Residue replacements in a minibinder against a rhodanese-like protein

The target was a rhodanese-like domain-containing protein from Chitinophaga.

Target sequence: MRQQITTARLFGLEEISPEDVLRRLGEPGVRVIDNNPCASFKRHHIPGARHLDPGDYGAVDLECGQDDVLVFYCSDSLCGAAPYAAKRARNMGFTHVFVMTQGLTAWLKKGYPVKKV

Starting minibinder: QDLRAELAEYFAKKGSPAMKRTFYDDNKPAKVSIDKKIYKGETSLKLNGKNYFLSFELSPYSPSYFKRLLLTELD

Predicted structure:
Amino acid sequence: MRQQITTARLFGLEEISPEDVLRRLGEPGVRVIDNNPCASFKRHHIPGARHLDPGDYGAVDLECGQDDVLVFYCSDSLCGAAPYAAKRARNMGFTHVFVMTQGLTAWLKKGYPVKKV
Amino acid sequence: QDLRAELAEYFAKKGSPAMKRTFYDDNKPAKVSIDKKIYKGETSLKLNGKNYFLSFELSPYSPSYFKRLLLTELD
Repeated sequence: MRQQITTARLFGLEEISPEDVLRRLGEPGVRVIDNNPCASFKRHHIPGARHLDPGDYGAVDLECGQDDVLVFYCSDSLCGAAPYAAKRARNMGFTHVFVMTQGLTAWLKKGYPVKKV
Repeated sequence: QDLRAELAEYFAKKGSPAMKRTFYDDNKPAKVSIDKKIYKGETSLKLNGKNYFLSFELSPYSPSYFKRLLLTELD
């Protein structure tokens, strides 16, 4: 039997489920970051998410305080972009950083709301 | 032994020093290496007495993160 070790867990990052993210959408101090390619973001993204390049964003692009909750996501549990972006945020001093490891694929499969550009 | 450290050394041996830094310190500026000889691969590893399957693909935009990473502990 094979057991996957997610990139987020390998990096010691906290994970958050799509259900928990859905419940927290719109809460003050919760920021959701989409690390998918720009075309994917334009086609569909979690409502209120900001699109940021995982390797090229800086702390000012998050537009929030270091005590705010950050949720990073990309396509699915194999995608390394969001864990990388999240680890960078932790190294920038943000203390409440989560990866939605199941990704946009699980979000869409569950029928959760999306926005487009 | 730390699984991150073992993977960091694996990638360092494959000529991807940026991936080594990714496992230890992501905030230090990494000079992008022109060494892109190994962008993807699959291998079996024995780490800390356990067997793993590793399948990876590096980002075409940066050797500092994975486009795809599957790491599986084998029974």

All structures and binding effects described here were computed, and confirming them would take experiments.

1. S64N changed a binder loop serine that lay against target Y84. Predicted affinity improved over the starting design, and the variant became the parent, the design on which further replacements were made. N64 still touched target Y84, while binder Y65 gained contact with target G80 and binder L71 lost target L10. The larger amide may have seated the loop better.

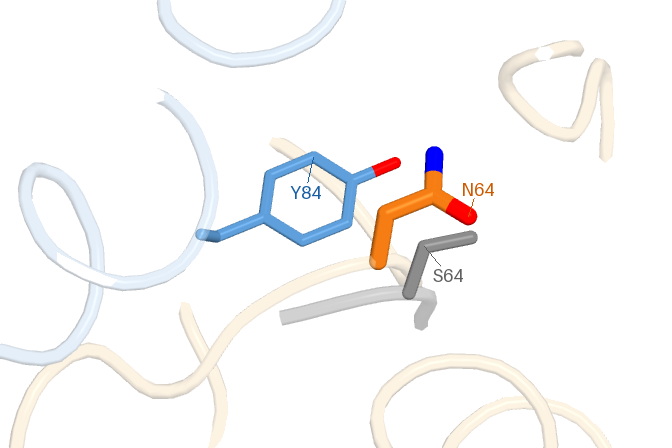
S64N beside target Y84, with the old side chain in gray, the new one in orange and the target in blue. Dashes in these pictures mark polar contacts in a single prediction; the text goes by what most predictions agree on, which may be fewer bonds.

2. K67D reversed a charge in the binder's third strand, where lysine only grazed target L78, C79 and G80. This binder was predicted to grip the target worse, and the parent stayed. D67 was just as peripheral, and binder R4 moved away from the like charge of target K87. Neither observation explained the decline.

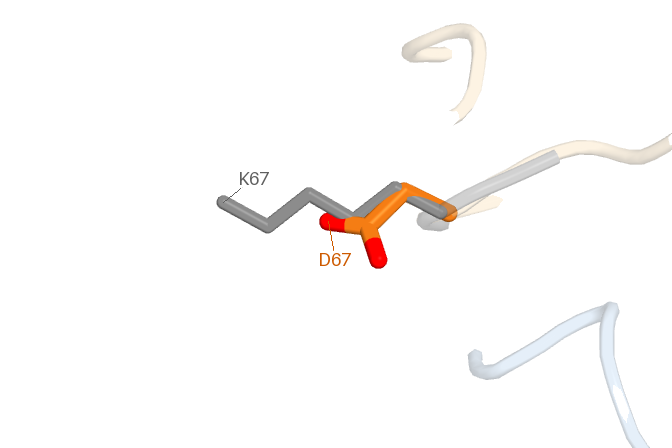
K67D, with no target residue close enough to be drawn.

3. L71A shortened a third-strand leucine that touched target I5 and shared a backbone hydrogen bond with it. Against the modelled target, the variant performed worse than the parent and was dropped. A71 kept the bond but lost the packing, and contacts shifted in the binder's helices. Strand pairing here probably needed the support of a sizeable hydrophobic side chain.

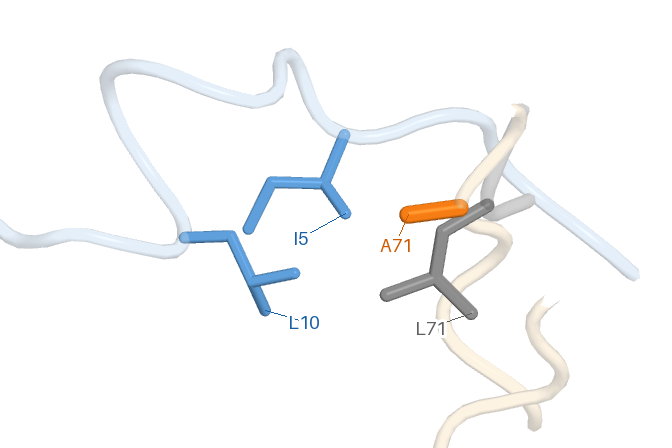
L71A with target I5 and L10.

4. T22I+T72V replaced two binder threonines. The backbone of T22, in the second helix, bonded to target K87, and third-strand T72 touched target R2 and Q3. With both replacements introduced, predicted affinity rose, making this the parent. I22 brushed target F11, V72 kept only target R2, and binder positions 22 and 24 lost their bonds to target K87. Binder L71 regained target L10, so hydrophobic packing may have outweighed those losses, though neither replacement was tested alone.

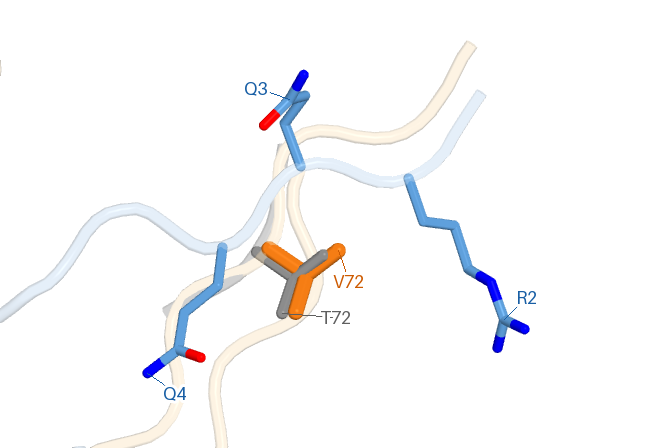
T72V with target R2, Q3 and Q4.

5. R68W+E73R+L74Y altered the third strand, where R68 rested on target L78, E73 paired with the backbone of target Q3, and L74 touched target R2. The set was predicted to be highly detrimental to binding and was discarded. The variant could not be placed reliably on the target, leaving the cause unresolved.

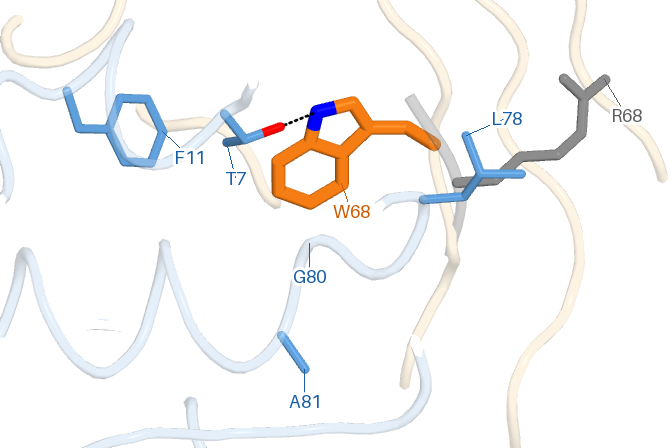
R68W with target T7, F11, L78, G80 and A81.

6. N27D+F66P+L69M changed two loops and the third strand. Binder N27 hydrogen-bonded to target N91, F66 bonded to the backbone of target G80, and L69 touched target T7 while pairing with target L78. In silico, affinity improved over the parent, and all three were carried forward. D27 lost the bond, M69 kept leucine's contacts, and binder D75 let go of target M1. P66 kept its bond and also pressed against target G80. Proline may have stiffened the loop in a useful shape, but its share of the gain was not isolated.

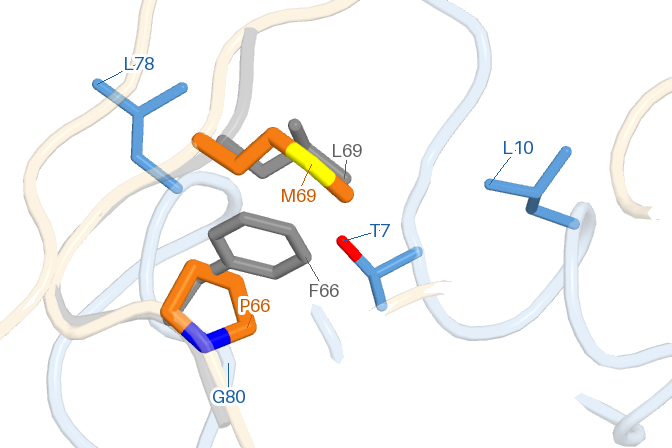
L69M and F66P with target T7, L10, L78 and G80.

7. L7M+Y24K+D27N replaced a first-helix leucine touching target L10 and two loop residues that skimmed target K87 and N91, respectively. Predicted affinity was retained, and the parent stayed. M7 had no stable contact, while the K24 backbone bonded to target K87 and N27 to target N91. The polar gains may have offset the lost packing.

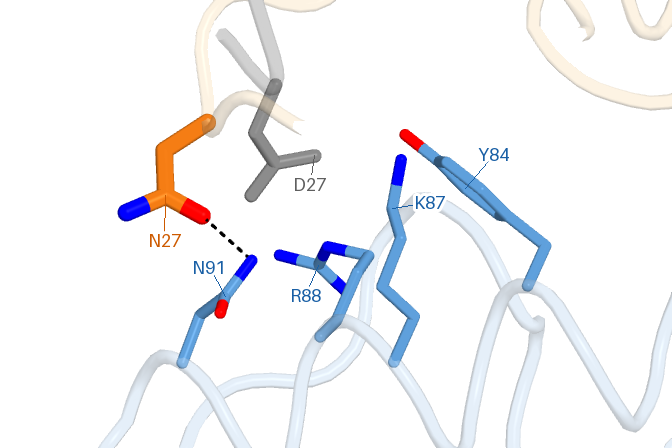
D27N with target Y84, K87, R88 and N91.

8. M69L restored the original third-strand leucine where methionine touched target T7 and paired with target L78. This binder was expected to grip the target about as well as the parent and was not adopted. Its contacts were unchanged, suggesting that either hydrophobic side chain suited the site.

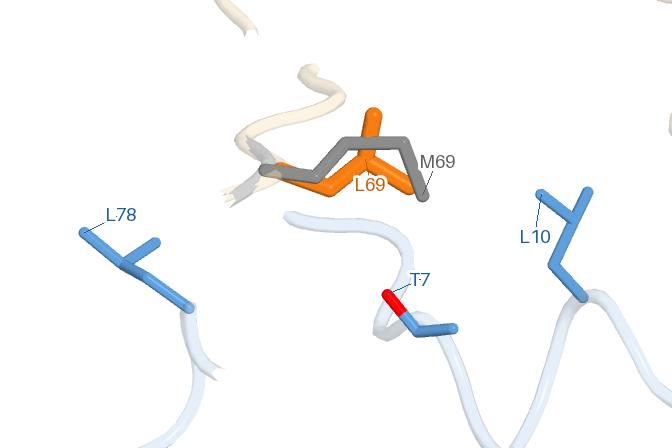
M69L with target T7, L10 and L78.

9. F23V+D27W+Y52F changed second-helix F23, which touched target L10, loop D27, which grazed target N91, and second-strand Y52, which lay on target I5. In the prediction, the variant performed far worse than the parent and was set aside. W27 reached target T7, F11, P83 and Y84, but V23 and F52 hardly met the target, and binder L3, P66 and L71 lost packing. The bulky tryptophan may have displaced the binder, although the two smaller side chains could also have been responsible.

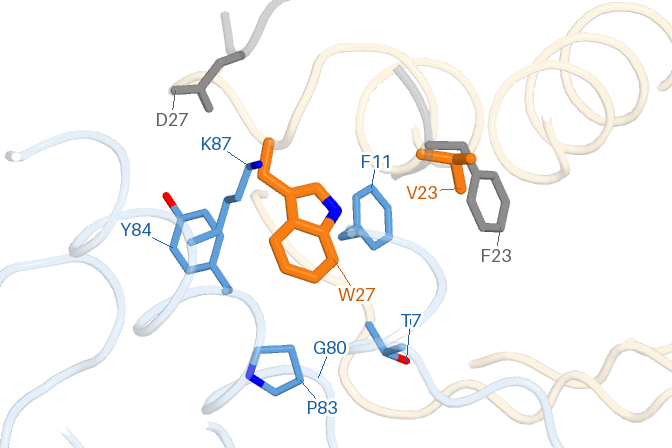
D27W and F23V near target T7, F11, P83 and Y84, with the old binder laid onto the new pose.

10. R68Y+L74V replaced third-strand residues lying against target L78 and R2, respectively. With the pair introduced, computed affinity fell, and the parent was kept. Both contacts survived and binder V72 gained target Q3, so the contacts gave no clear explanation. Removing a positive charge near target D76 was one possibility.

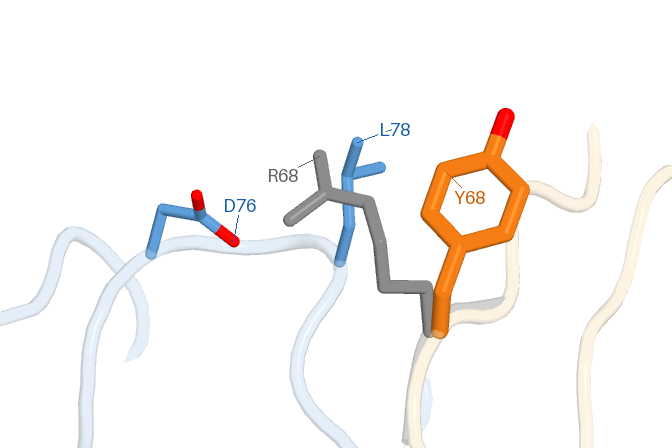
R68Y with target D76 and L78.

11. P66Q replaced the loop proline that nestled against target G80 and bonded to its backbone. The replacement was predicted to be severely detrimental relative to the parent and was rejected. No dependable bound arrangement emerged. Phenylalanine had also supported the backbone bond, so proline was not essential for it, but a flexible, polar side chain may have fitted poorly.

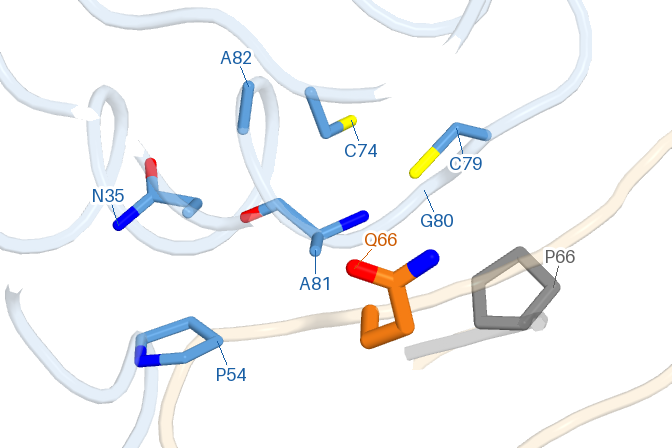
P66Q laid onto the earlier design's pose, near target P54, C79, G80 and A81.

12. A18S+K67D+M69L combined a second-helix site lacking stable target contact with two third-strand sites. Binder K67 skimmed target L78, C79 and G80, and M69 touched target T7 and paired with target L78. In silico, affinity was on par with the parent, which stayed. S18 and D67 added no contacts, and L69 kept only the backbone bond. The cost of K67D in trial 2 apparently depended on the surrounding sequence.

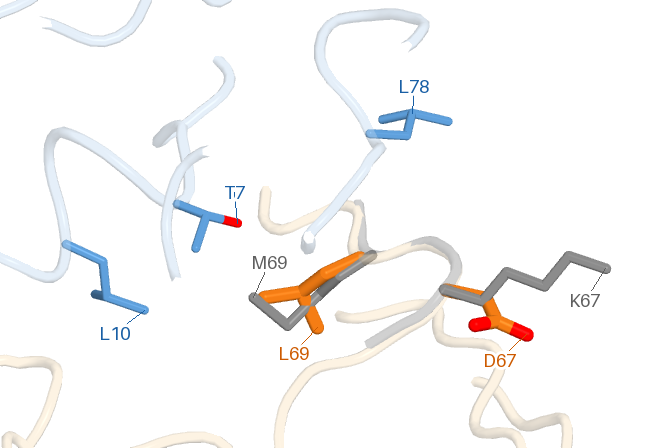
M69L and K67D with target T7, L10 and L78.

13. Y24M+K67D+M69L joined the same two strand replacements to one at loop Y24, which only brushed target K87. Predicted affinity improved, and the variant became the parent. The M24 backbone bonded to target K87, and neighbouring binder D25 settled against target F11 and K87 and formed a salt bridge with target R90. D67 and L69 behaved as in trial 12, pointing to Y24M as the likely contributor. Since K24 had made the same backbone bond in trial 7 without a net gain, the repositioning of D25 probably mattered more.

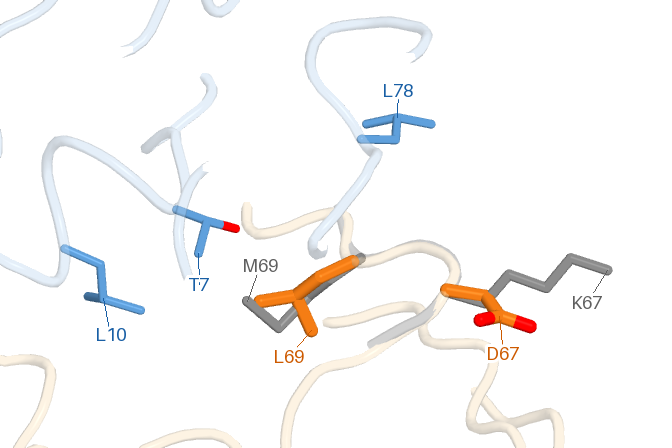
M69L and K67D in this variant, with target T7, L10 and L78.

14. I22V+L69R changed second-helix I22, in faint contact with target F11, and third-strand L69, paired with target L78. This binder was predicted to grip the target far worse and was dropped. Its position on the target was uncertain. Leucine and methionine had both served at 69, so a charge in those largely nonpolar surroundings was a plausible cause, though I22V could not be excluded.

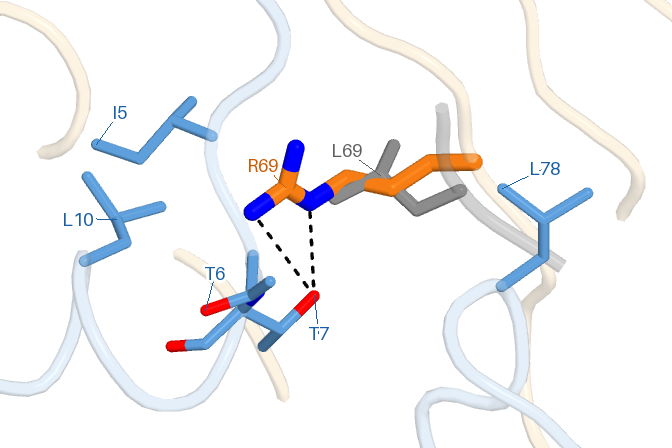
L69R with target I5, T6, T7, L10 and L78.

15. Y65L removed a loop aromatic ring that spanned target P54, G80, A81 and Y84. Against the modelled target, the variant performed far worse than the parent and was not kept. L65 held all of these except G80, but binder D25 lost its packing and salt bridge, and binder R4 approached the like charge of target K87. The broad tyrosine ring probably helped set the whole binder's orientation.

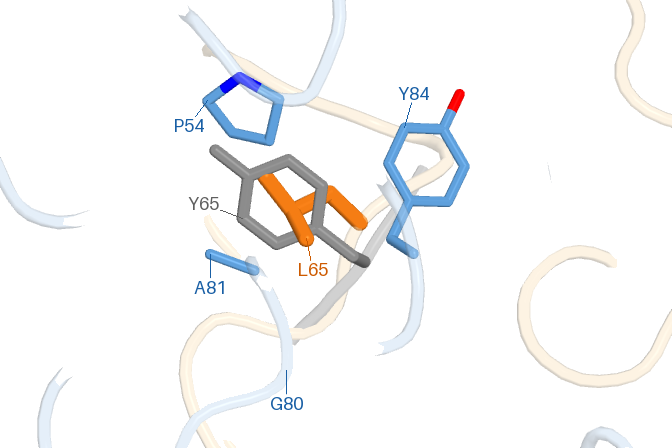
Y65L with target P54, G80, A81 and Y84.

16. R4N+I22S+L71F altered first-helix R4, which lay across target L10 and F11, second-helix I22, which grazed target F11, and third-strand L71, which touched target I5 and L10. With these introduced, predicted affinity fell sharply, and the parent stayed. F71 kept leucine's contacts and added target T7, but N4 and S22 had no lasting contact, and binder D25 lost its packing and salt bridge. The short polar side chains may have uncovered the target's hydrophobic helix face, or the larger ring may have shifted the binder.

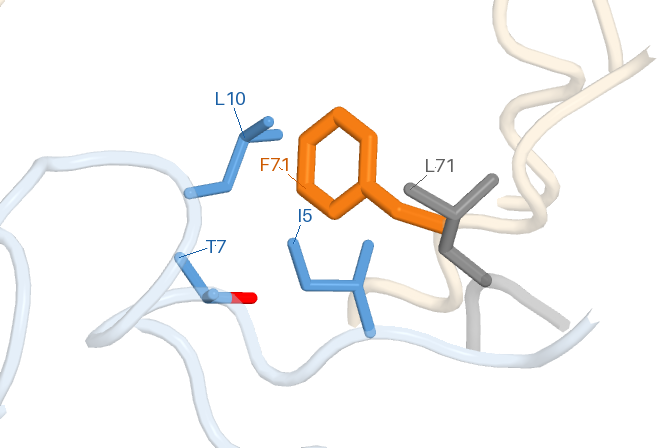
L71F with target I5, T7 and L10.

17. F23L+Y52F+F53K changed second-helix F23, resting on target L10, and two second-strand residues: Y52, touching target I5, and F53, without stable target contact. The combination was predicted to be strongly detrimental and was discarded. No trustworthy complex was obtained. As in trial 9, positions 23 and 52 changed together, and here lysine might also have disturbed the binder's own fold.

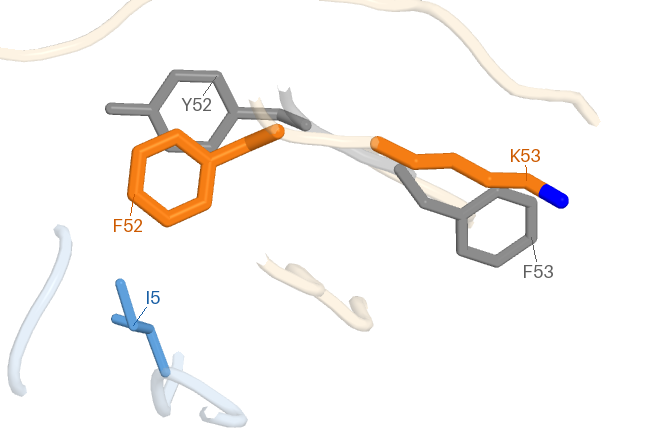
Y52F and F53K with target I5.

18. L74Y enlarged the third-strand residue lying against target R2. In silico, affinity was on par with the parent, which was retained. Y74 kept the same contact. This tolerance suggested that the loss in trial 5 owed more to R68W or E73R, although the parent then had been different.

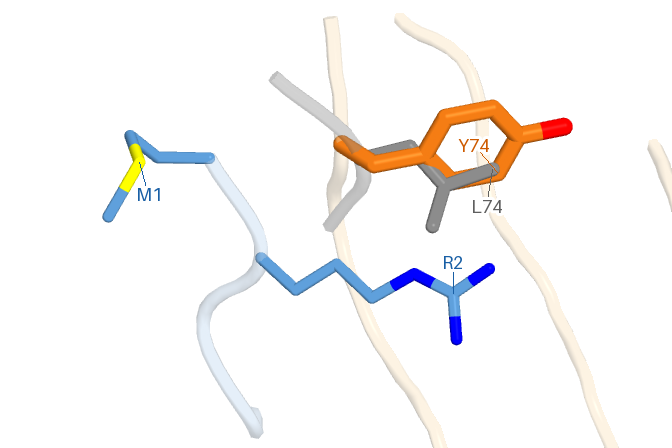
L74Y with target M1 and R2.

The best design came from trial 13 and was predicted to bind far better than the start, with a confidently modelled interface. It carried T22I+Y24M+N27D+S64N+F66P+K67D+T72V, position 69 having returned to leucine.

Final sequence: QDLRAELAEYFAKKGSPAMKRIFMDDDKPAKVSIDKKIYKGETSLKLNGKNYFLSFELSPYSPNYPDRLLLVELD

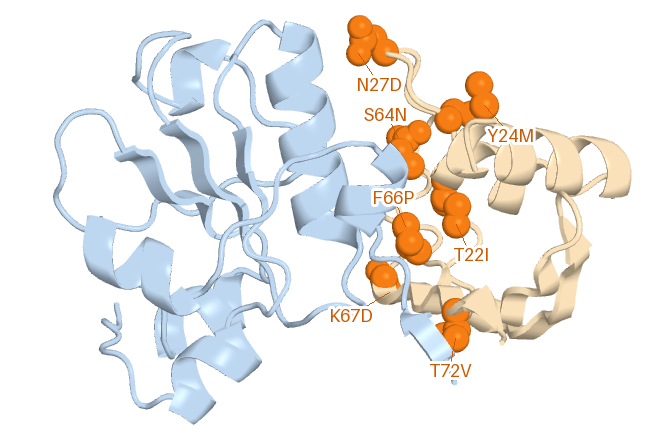
The final complex, with the target in pale blue, the binder in pale orange and side chains that differ from the start as orange spheres.

The predictions favored a binder strand whose backbone paired with target L78, I5 and Q3 through positions 69, 71 and 73. It worked with leucine or methionine at 69 and preferred leucine to alanine at 71, while 74 accepted leucine or tyrosine. In the final model, binder R68 lay on target L78 and formed a salt bridge with target D76. In the preceding loop, the predictions favored asparagine at 64, tyrosine at 65 and proline at 66, together covering target P54, G80, A81 and Y84.

They also favored keeping the target's hydrophobic I5, L10 and F11 covered by large side chains, here binder L3, R4, L7, F23, Y52 and L71, with acidic binder D25 reaching target K87 and R90. The clearest things to avoid were leucine at binder position 65, glutamine at 66 and alanine at 71. Arginine at 69, aromatics at 68, tryptophan at 27 and smaller residues at 4, 23 or 52 were also disfavored, but were tested only in combinations.